# Side-chain choices in a minibinder against Helicobacter xanthine-guanine phosphoribosyltransferase

How does a small protein grip a surface where greasy and charged groups sit side by side? This site on Helicobacter xanthine-guanine phosphoribosyltransferase, a helix with neighboring strand and loop residues, mixes leucine, isoleucine and valine with lysine and glutamate. A binder has to cover exposed carbon while leaving each charge with water or a partner.

Target sequence: MHYSYETFLKDSLKLVEQVEQICGIPEALVCVMRGGMTLAHFLSLHWNLREVYGINAISYDTTNRQNALKIENIPTIKDYLKTILVVDEIVDSGNSLEAVLKVLQEKHLDKKFYSASLFQKTSAKYKADAFLKDAPEWIDFFWEVDLKNFKSH

Starting binder, 67 residues: SDRLAGMDDRDVLRAMYAYLKENPVPEPTRARLEYLHRRFVAAYGDDAERARIDAEIRRTFGALLAQ

Backbone model:
Amino acid sequence: MHYSYETFLKDSLKLVEQVEQICGIPEALVCVMRGGMTLAHFLSLHWNLREVYGINAISYDTTNRQNALKIENIPTIKDYLKTILVVDEIVDSGNSLEAVLKVLQEKHLDKKFYSASLFQKTSAKYKADAFLKDAPEWIDFFWEVDLKNFKSH
Amino acid sequence: SDRLAGMDDRDVLRAMYAYLKENPVPEPTRARLEYLHRRFVAAYGDDAERARIDAEIRRTFGALLAQ
């Protein structure tokens, strides 16, 4: 399934509505890199949020440790920011999201963390607080494929 | 200390954070607890190291609470 820019705009507005019902307007965003970057950027502009942070969740498999997960670049979030939204484009197993939320909460014991995604697998063992759509088998997000496929072939 | 005995590692961190924020603490003790907090977060995925750090936190913070 190709996930177009136009569909993304419509979906992002619906996700904004769901997030606001759950936690109000968040005071900062944490983007799960890289996949969460596009959504986090658009949401930050929509809510006029200057405080946008990144975090890396890196998995590796087969040749070393299956499903091994490393969390890097855990942000230091300013003390006065209390309601924080963690953003990713899709929740597959939920392992990355669960780990990210755990380390963020352990580092920032005075804050509340909520999570949002555009897509979530029904089989996910850990789920976002807000999501819009059940994930199909395969998604080509426009930000992943459109540059590669642009006429320069 | 006995004040911490019923608490898991996350609850101990929350109590420590609140205490350090609201109370005067001798500078060497504050620095030690803040360092142990950073080490605990950095040790994510290493259960044995996190348990050792948790024990050090409980010992140091427990001693502070007993004053």

The structures and every effect on binding described here come from computation rather than experiment. Each variant is made from, and compared with, the best design so far, called the reference. Changes are always in the binder.

## 1. H37K

His37, in the binder's second helix, hydrogen-bonds to the backbone of target Glu106 and rests against target Lys107. Can lysine do the same job?

Result: H37K is predicted to be harmful. The variant cannot be placed reliably on the target, so its contacts are unknown. Lysine can donate hydrogen bonds, but its flexible chain may be a poor substitute for the ring's geometry.

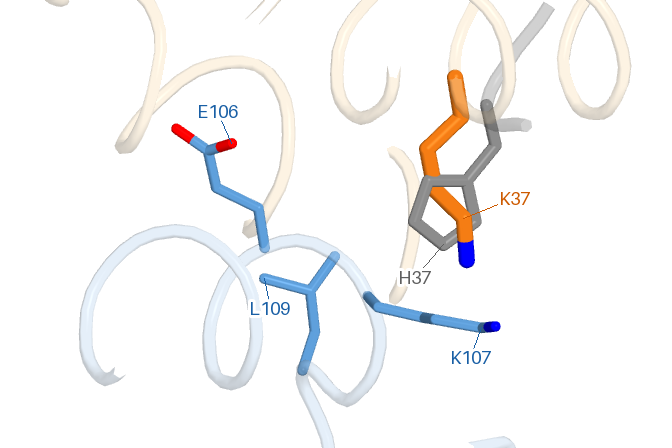
H37K is shown with the old side chain in gray, the new one in orange, and target Glu106, Lys107 and Leu109 in blue. Here and below, any dashes link polar atoms that lie close in one sampled model; the discussion ignores those that don't recur across predictions.

## 2. K21H and V41N

Binder Lys21, in the first helix, lies near the like charge of target Lys82. Binder Val41, in the second, contacts target Glu106 and Lys107. What happens with histidine and asparagine in their places?

Result: The modelled interaction gets weaker, and no dependable arrangement emerges. A polar amide may cover the carbon stems of those target side chains poorly, but the two changes cannot be separated.

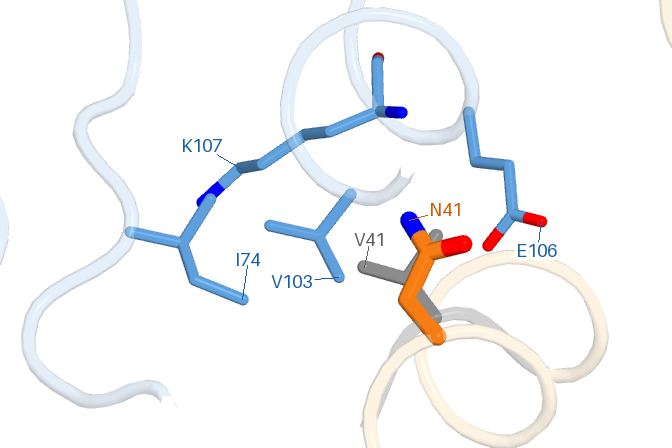
V41N is overlaid on the earlier design's pose beside target Ile74, Val103, Glu106 and Lys107.

## 3. F40K

Phe40, in the binder's second helix, only grazes target Glu106. Does trading its ring for a positive charge matter?

Result: F40K is predicted to be harmless, and the reference stands. Lys40 also just brushes Glu106, without a salt bridge, which suggests a peripheral position. Elsewhere, binder His37 gains contact with target Leu109, while binder Tyr17 and Lys21 part from target Asp110 and Lys82, respectively.

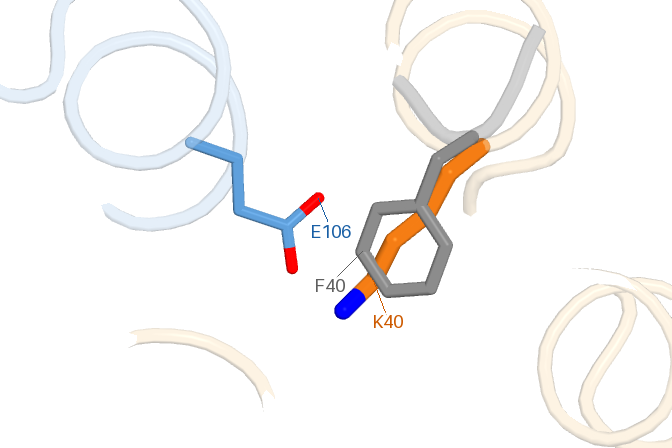
F40K appears next to target Glu106.

## 4. V41L

Binder Val41 sits against target Glu106 and Lys107. How does leucine, also nonpolar and one carbon larger, fare there?

Result: V41L is computed to be unfavorable. The binder's placement becomes uncertain. Greasiness alone is apparently not enough, and valine's compact shape may matter.

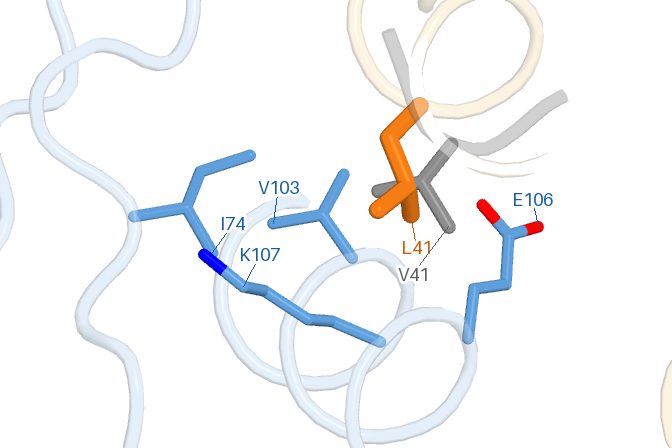
V41L is drawn among target Ile74, Val103, Glu106 and Lys107.

## 5. L13D

Leu13, in the binder's first helix, meets target Leu109. What follows if it becomes aspartate?

Result: The modelled interaction weakens. There is no trustworthy complex to inspect, but a short, charged side chain is probably a poor partner for a leucine, since it must shed water to approach.

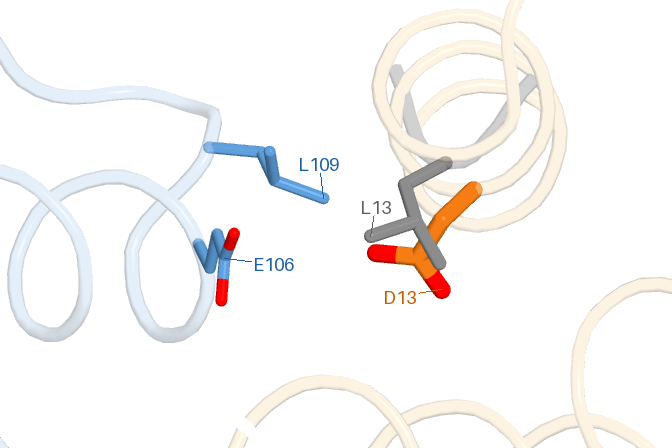
L13D is superimposed on the earlier design's pose near target Glu106 and Leu109.

## 6. R14E

Next along that helix, binder Arg14 lightly touches target Gln105 and Leu109. What does reversing its charge do?

Result: R14E is computed to be about neutral and is not kept. Glu14 skims only Leu109. The hydrogen bond from binder Tyr17 to target Asp110 disappears, as does binder Lys21's closeness to target Lys82. A positive charge seems dispensable at position 14.

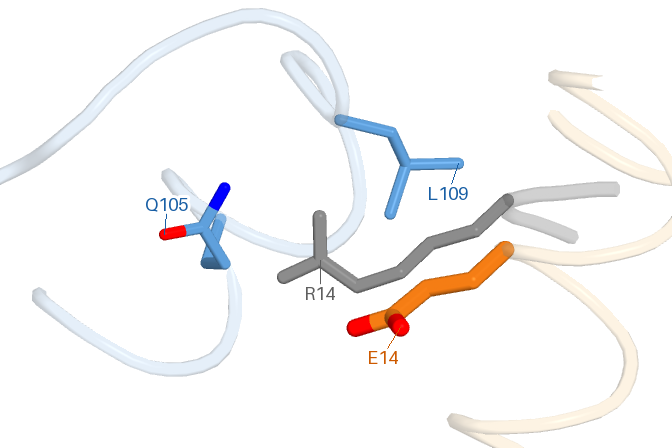
R14E is shown with target Gln105 and Leu109.

## 7. R14L

Suppose binder Arg14, with its glancing contacts to target Gln105 and Leu109, becomes leucine instead. How does a nonpolar side chain compare?

Result: R14L is predicted to be harmful, leaving the complex poorly defined. Since arginine and glutamate both serve, this position may prefer a polar residue, though the contacts do not establish why.

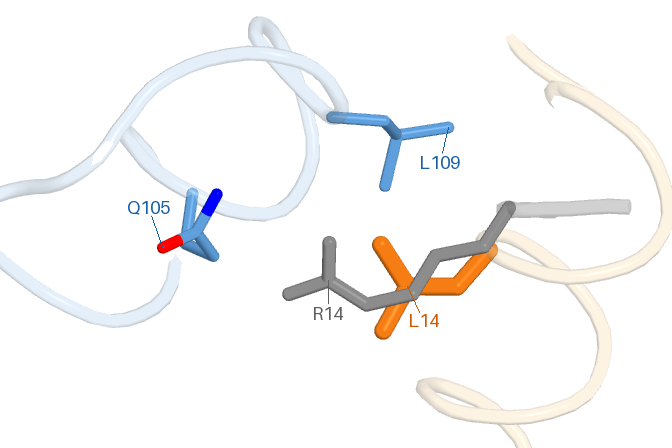
R14L appears beside target Gln105 and Leu109.

## 8. F40W and Y44F

Binder Phe40 skims target Glu106, while Tyr44, in a binder loop, nestles among target Ile71, Ala99, Lys102 and Val103. What if the first ring grows and the second loses its hydroxyl?

Result: Together the changes are predicted to be harmless, and the reference stays. Trp40 leans on Glu106, Phe44 keeps tyrosine's partners, and binder Tyr17 and Lys21 separate from target Asp110 and Lys82. The ring at position 44 probably matters more than its hydroxyl.

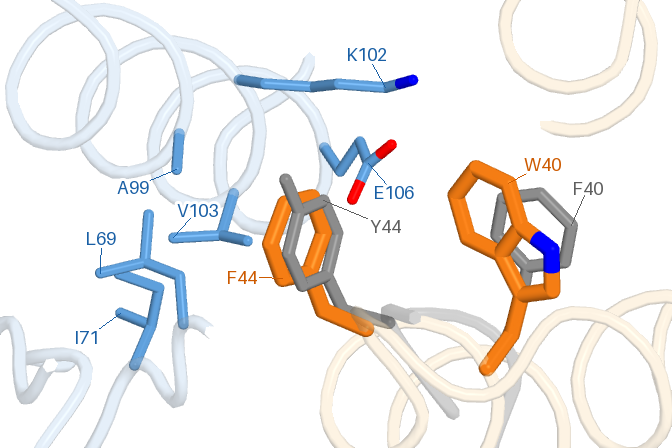
Y44F and F40W are drawn with target Leu69, Ile71, Ala99, Lys102, Val103 and Glu106.

## 9. R14T and V41Q

Binder Arg14 brushes target Gln105 and Leu109, and binder Val41 lies against target Glu106 and Lys107. How do neutral polar residues at both positions perform?

Result: The pair is computed to be unfavorable, with no reliable placement. That fits a preference for valine at position 41, but threonine at 14 could also contribute.

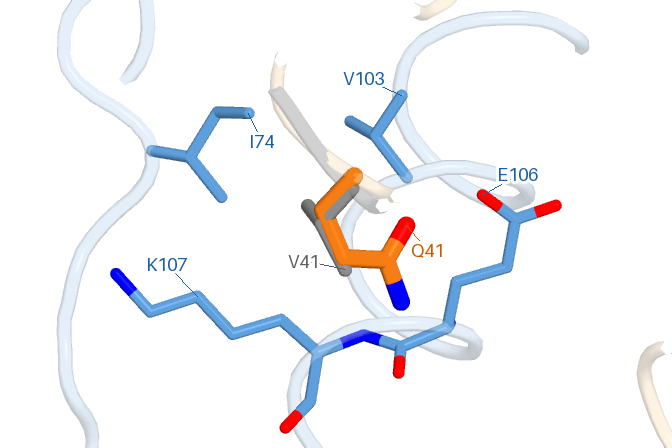
V41Q is laid over the earlier design's pose with target Ile74, Val103, Glu106 and Lys107.

## 10. R38E

Arg38, in the binder's second helix, has no consistent partner on the target. Can a charge reversal there make a difference?

Result: R38E is predicted to be helpful, and this variant becomes the reference. Glu38 has no lasting contact either. Binder Tyr17 loses its hydrogen bond to target Asp110, and binder Arg50 no longer sits close to target Lys102. A more negative binder may suit the site's lysines at a distance.

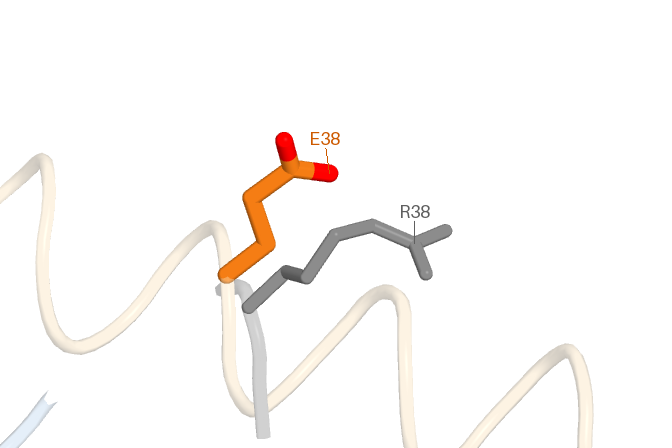
R38E is shown with no target residue near enough to draw.

## 11. Y35E and A42Q

Neither Tyr35 nor Ala42, both in the binder's second helix, regularly touches the target. What comes of making them glutamate and glutamine?

Result: The modelled interaction gets stronger, and both changes join R38E in the reference. Glu35 stays clear of the target, while Gln42 just reaches target Ile74. Binder Leu13 adds contact with target Glu106, and binder Arg50 is again near target Lys102. Altered charge or seating could be responsible, and neither change can be credited alone.

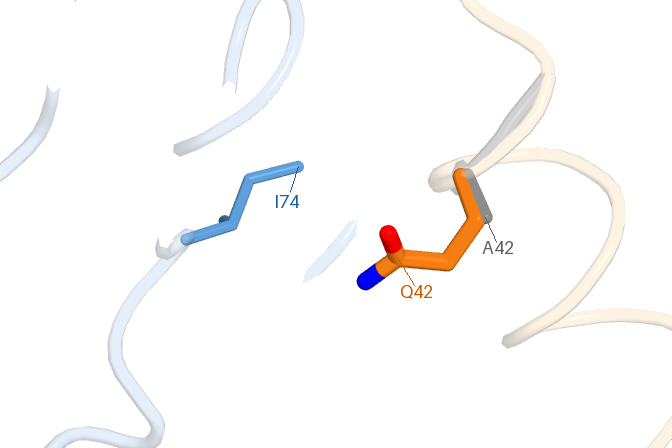
A42Q appears with target Ile74.

## 12. F40V

Binder Phe40 still makes only marginal contact with target Glu106. Will valine serve in its place?

Result: F40V is computed to be strongly unfavorable. Yet Val40 contacts Glu106, and the binder's first helix gains hydrogen bonds and a salt bridge around target Leu109 and Asp110. Meanwhile, binder Leu13 loses target Glu106 and binder Tyr44 loses target Ile71. Lysine and tryptophan (alongside Y44F) are tolerated in the starting design, so valine's branching next to the backbone may be shifting the fit.

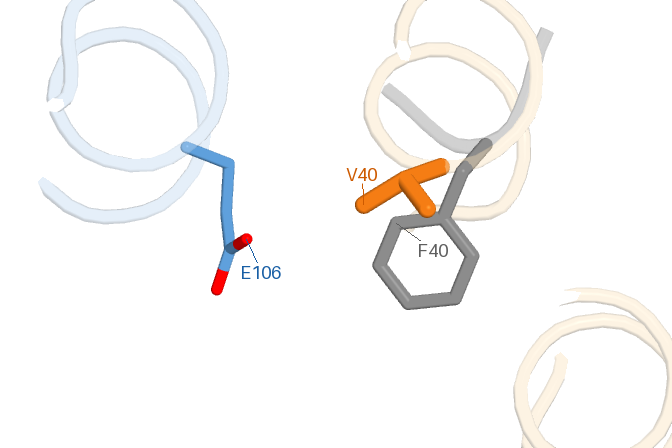
F40V is drawn beside target Glu106.

## 13. V41R

Binder Val41 touches both an acid and a base, target Glu106 and Lys107. What does arginine make of those neighbors?

Result: The modelled interaction gets much weaker, and the binder finds no well-defined position. Arginine could pair with the glutamate in principle, but like every replacement tried here it is larger than valine and may not fit.

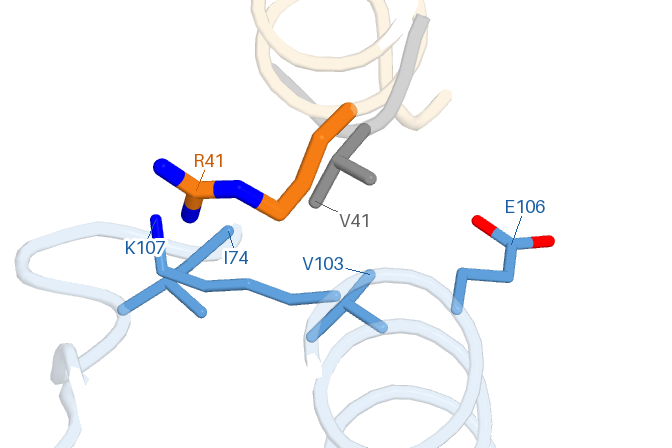
V41R is overlaid on the earlier design's pose among target Ile74, Val103, Glu106 and Lys107.

## 14. H37S

In the current reference, binder His37 retains its hydrogen bond to the backbone of target Glu106. Can a serine hydroxyl take over?

Result: H37S is predicted to be very harmful. The complex is too uncertain to assign contacts, but serine is plausibly too short to span the gap.

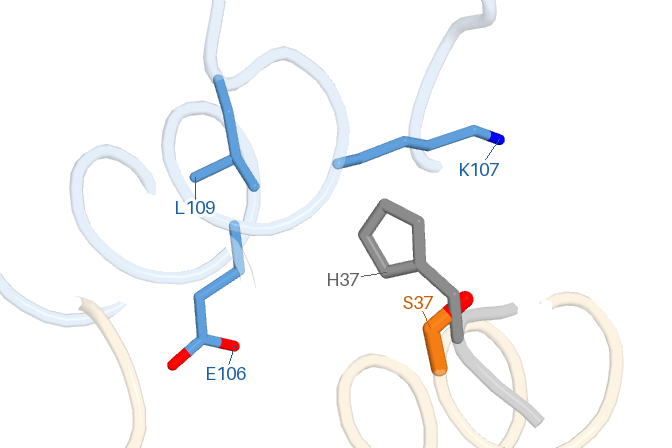
H37S is shown near target Glu106, Lys107 and Leu109.

## 15. Y17K and Y44L

Tyr17, in the binder's first helix, covers target Leu109 and Asp110, and binder Tyr44 covers target Ile71, Ala99, Lys102 and Val103. What happens when lysine and leucine replace these rings?

Result: The combination is computed to be highly unfavorable. Lys17 scarcely reaches Leu109, and Leu44 loses Ile71 while keeping the other partners. Binder Val41 gains target Val103, but binder Leu13 loses target Glu106. Reduced aromatic coverage is a likely cause, though each change's share is unknown.

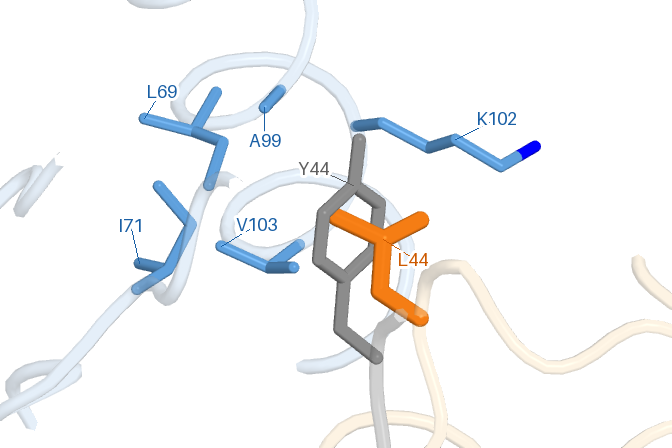
Y44L appears with target Leu69, Ile71, Ala99, Lys102 and Val103.

## 16. R10L

Arg10, in the binder's first helix, touches target Gln105 in the starting design but has no stable contact in the reference. What does leucine do here?

Result: R10L is computed to be favorable and is carried into the reference. Leu10 settles against target Gln105 and Glu106, while binder His37 gains target Leu109 and binder Phe40 closes on Glu106. Leucine probably covers the carbon portions of its polar neighbors more steadily than a mobile arginine.

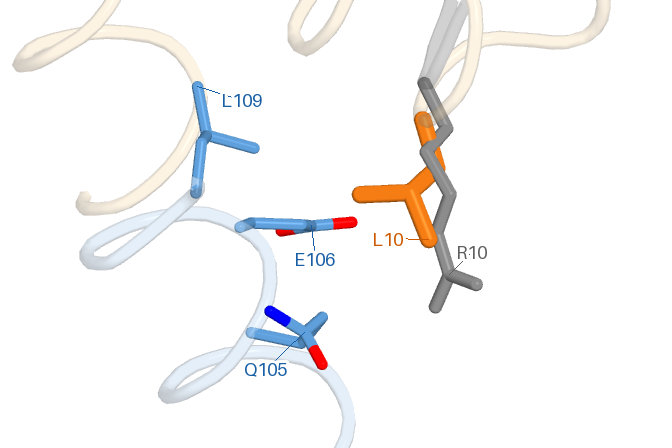
R10L is drawn with target Gln105, Glu106 and Leu109.

## 17. H37T

Binder His37 now combines its hydrogen bond to the target's Glu106 backbone with contact to target Leu109. Can threonine, with a hydroxyl and a methyl group, fill both roles?

Result: The modelled interaction gets weaker. Thr37 only grazes Glu106, and a new salt bridge between binder Asp9 and target Lys102 apparently cannot compensate. Histidine's reach and shape seem hard to reproduce.

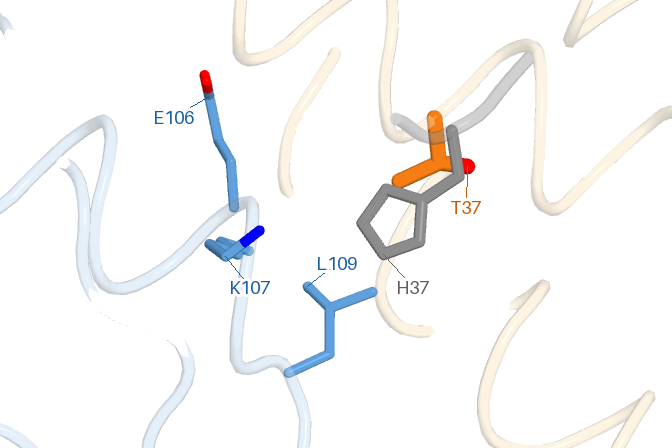
H37T appears beside target Glu106, Lys107 and Leu109.

## 18. L13V

Binder Leu13 lies against target Glu106 and Leu109. How does a shorter nonpolar side chain compare?

Result: L13V is predicted to be very harmful. Val13 hardly meets Leu109, and binder Leu10, His37 and Phe40 lose packing with target Gln105, Leu109 and Glu106, respectively. Binder Arg14 gains Leu109, and binder Tyr17 and Lys21 form polar bonds to target Asp110. Leucine's length may help seat the surrounding interface.

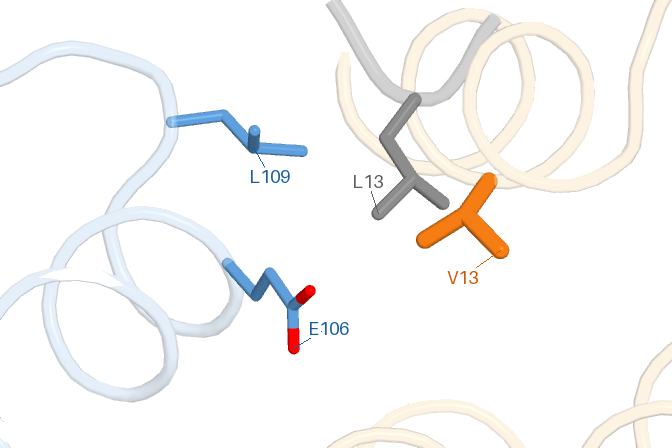
L13V is shown with target Glu106 and Leu109.

## 19. R50A

Arg50, in the binder's third helix, forms a salt bridge with target Glu106 but lies near the positive charge of target Lys102. Alanine removes both attraction and repulsion, so which counts for more?

Result: The modelled interaction becomes much weaker. Ala50 makes no sustained contact, suggesting that the salt bridge outweighs the cost of the nearby like charge.

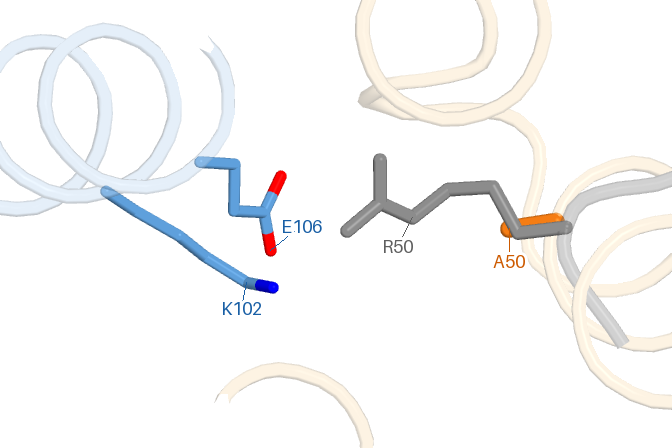
R50A is drawn near target Lys102 and Glu106.

## What the target wants from a binder

The best design of the series carries R10L, Y35E, R38E and A42Q. It is predicted to bind much better than the start, and its interface is modelled with confidence.

Final sequence: SDRLAGMDDLDVLRAMYAYLKENPVPEPTRARLEELHERFVQAYGDDAERARIDAEIRRTFGALLAQ

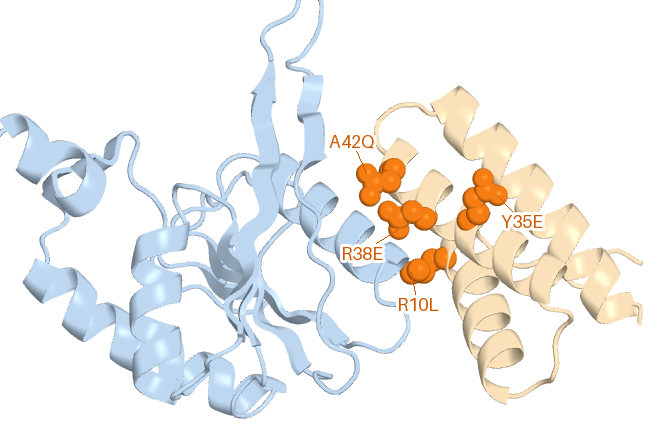
The whole final complex is shown with the target in pale blue, the binder in pale orange, and side chains that differ from the start as orange spheres.

The predictions favor a binder that surrounds target Glu106 and covers target Leu109. On the binder, that means leucines at positions 10 and 13, a histidine at 37 to reach the Glu106 backbone, a compact valine at 41, and an arginine at 50 to pair with the Glu106 charge. Aromatic rings at binder positions 17 and 44 appear to suit the flanks, although they are removed only together.

At the edges, the predictions favor a polar residue such as arginine or glutamate at binder position 14, the Glu35 and Gln42 pair, and Glu38, which forms a salt bridge with target Lys107 in the final model. They argue against shortening binder Leu13, replacing His37 or Arg50, enlarging Val41, or putting valine at 40. Extra polar bonds to target Asp110 are not expected to make up for lost packing at the center.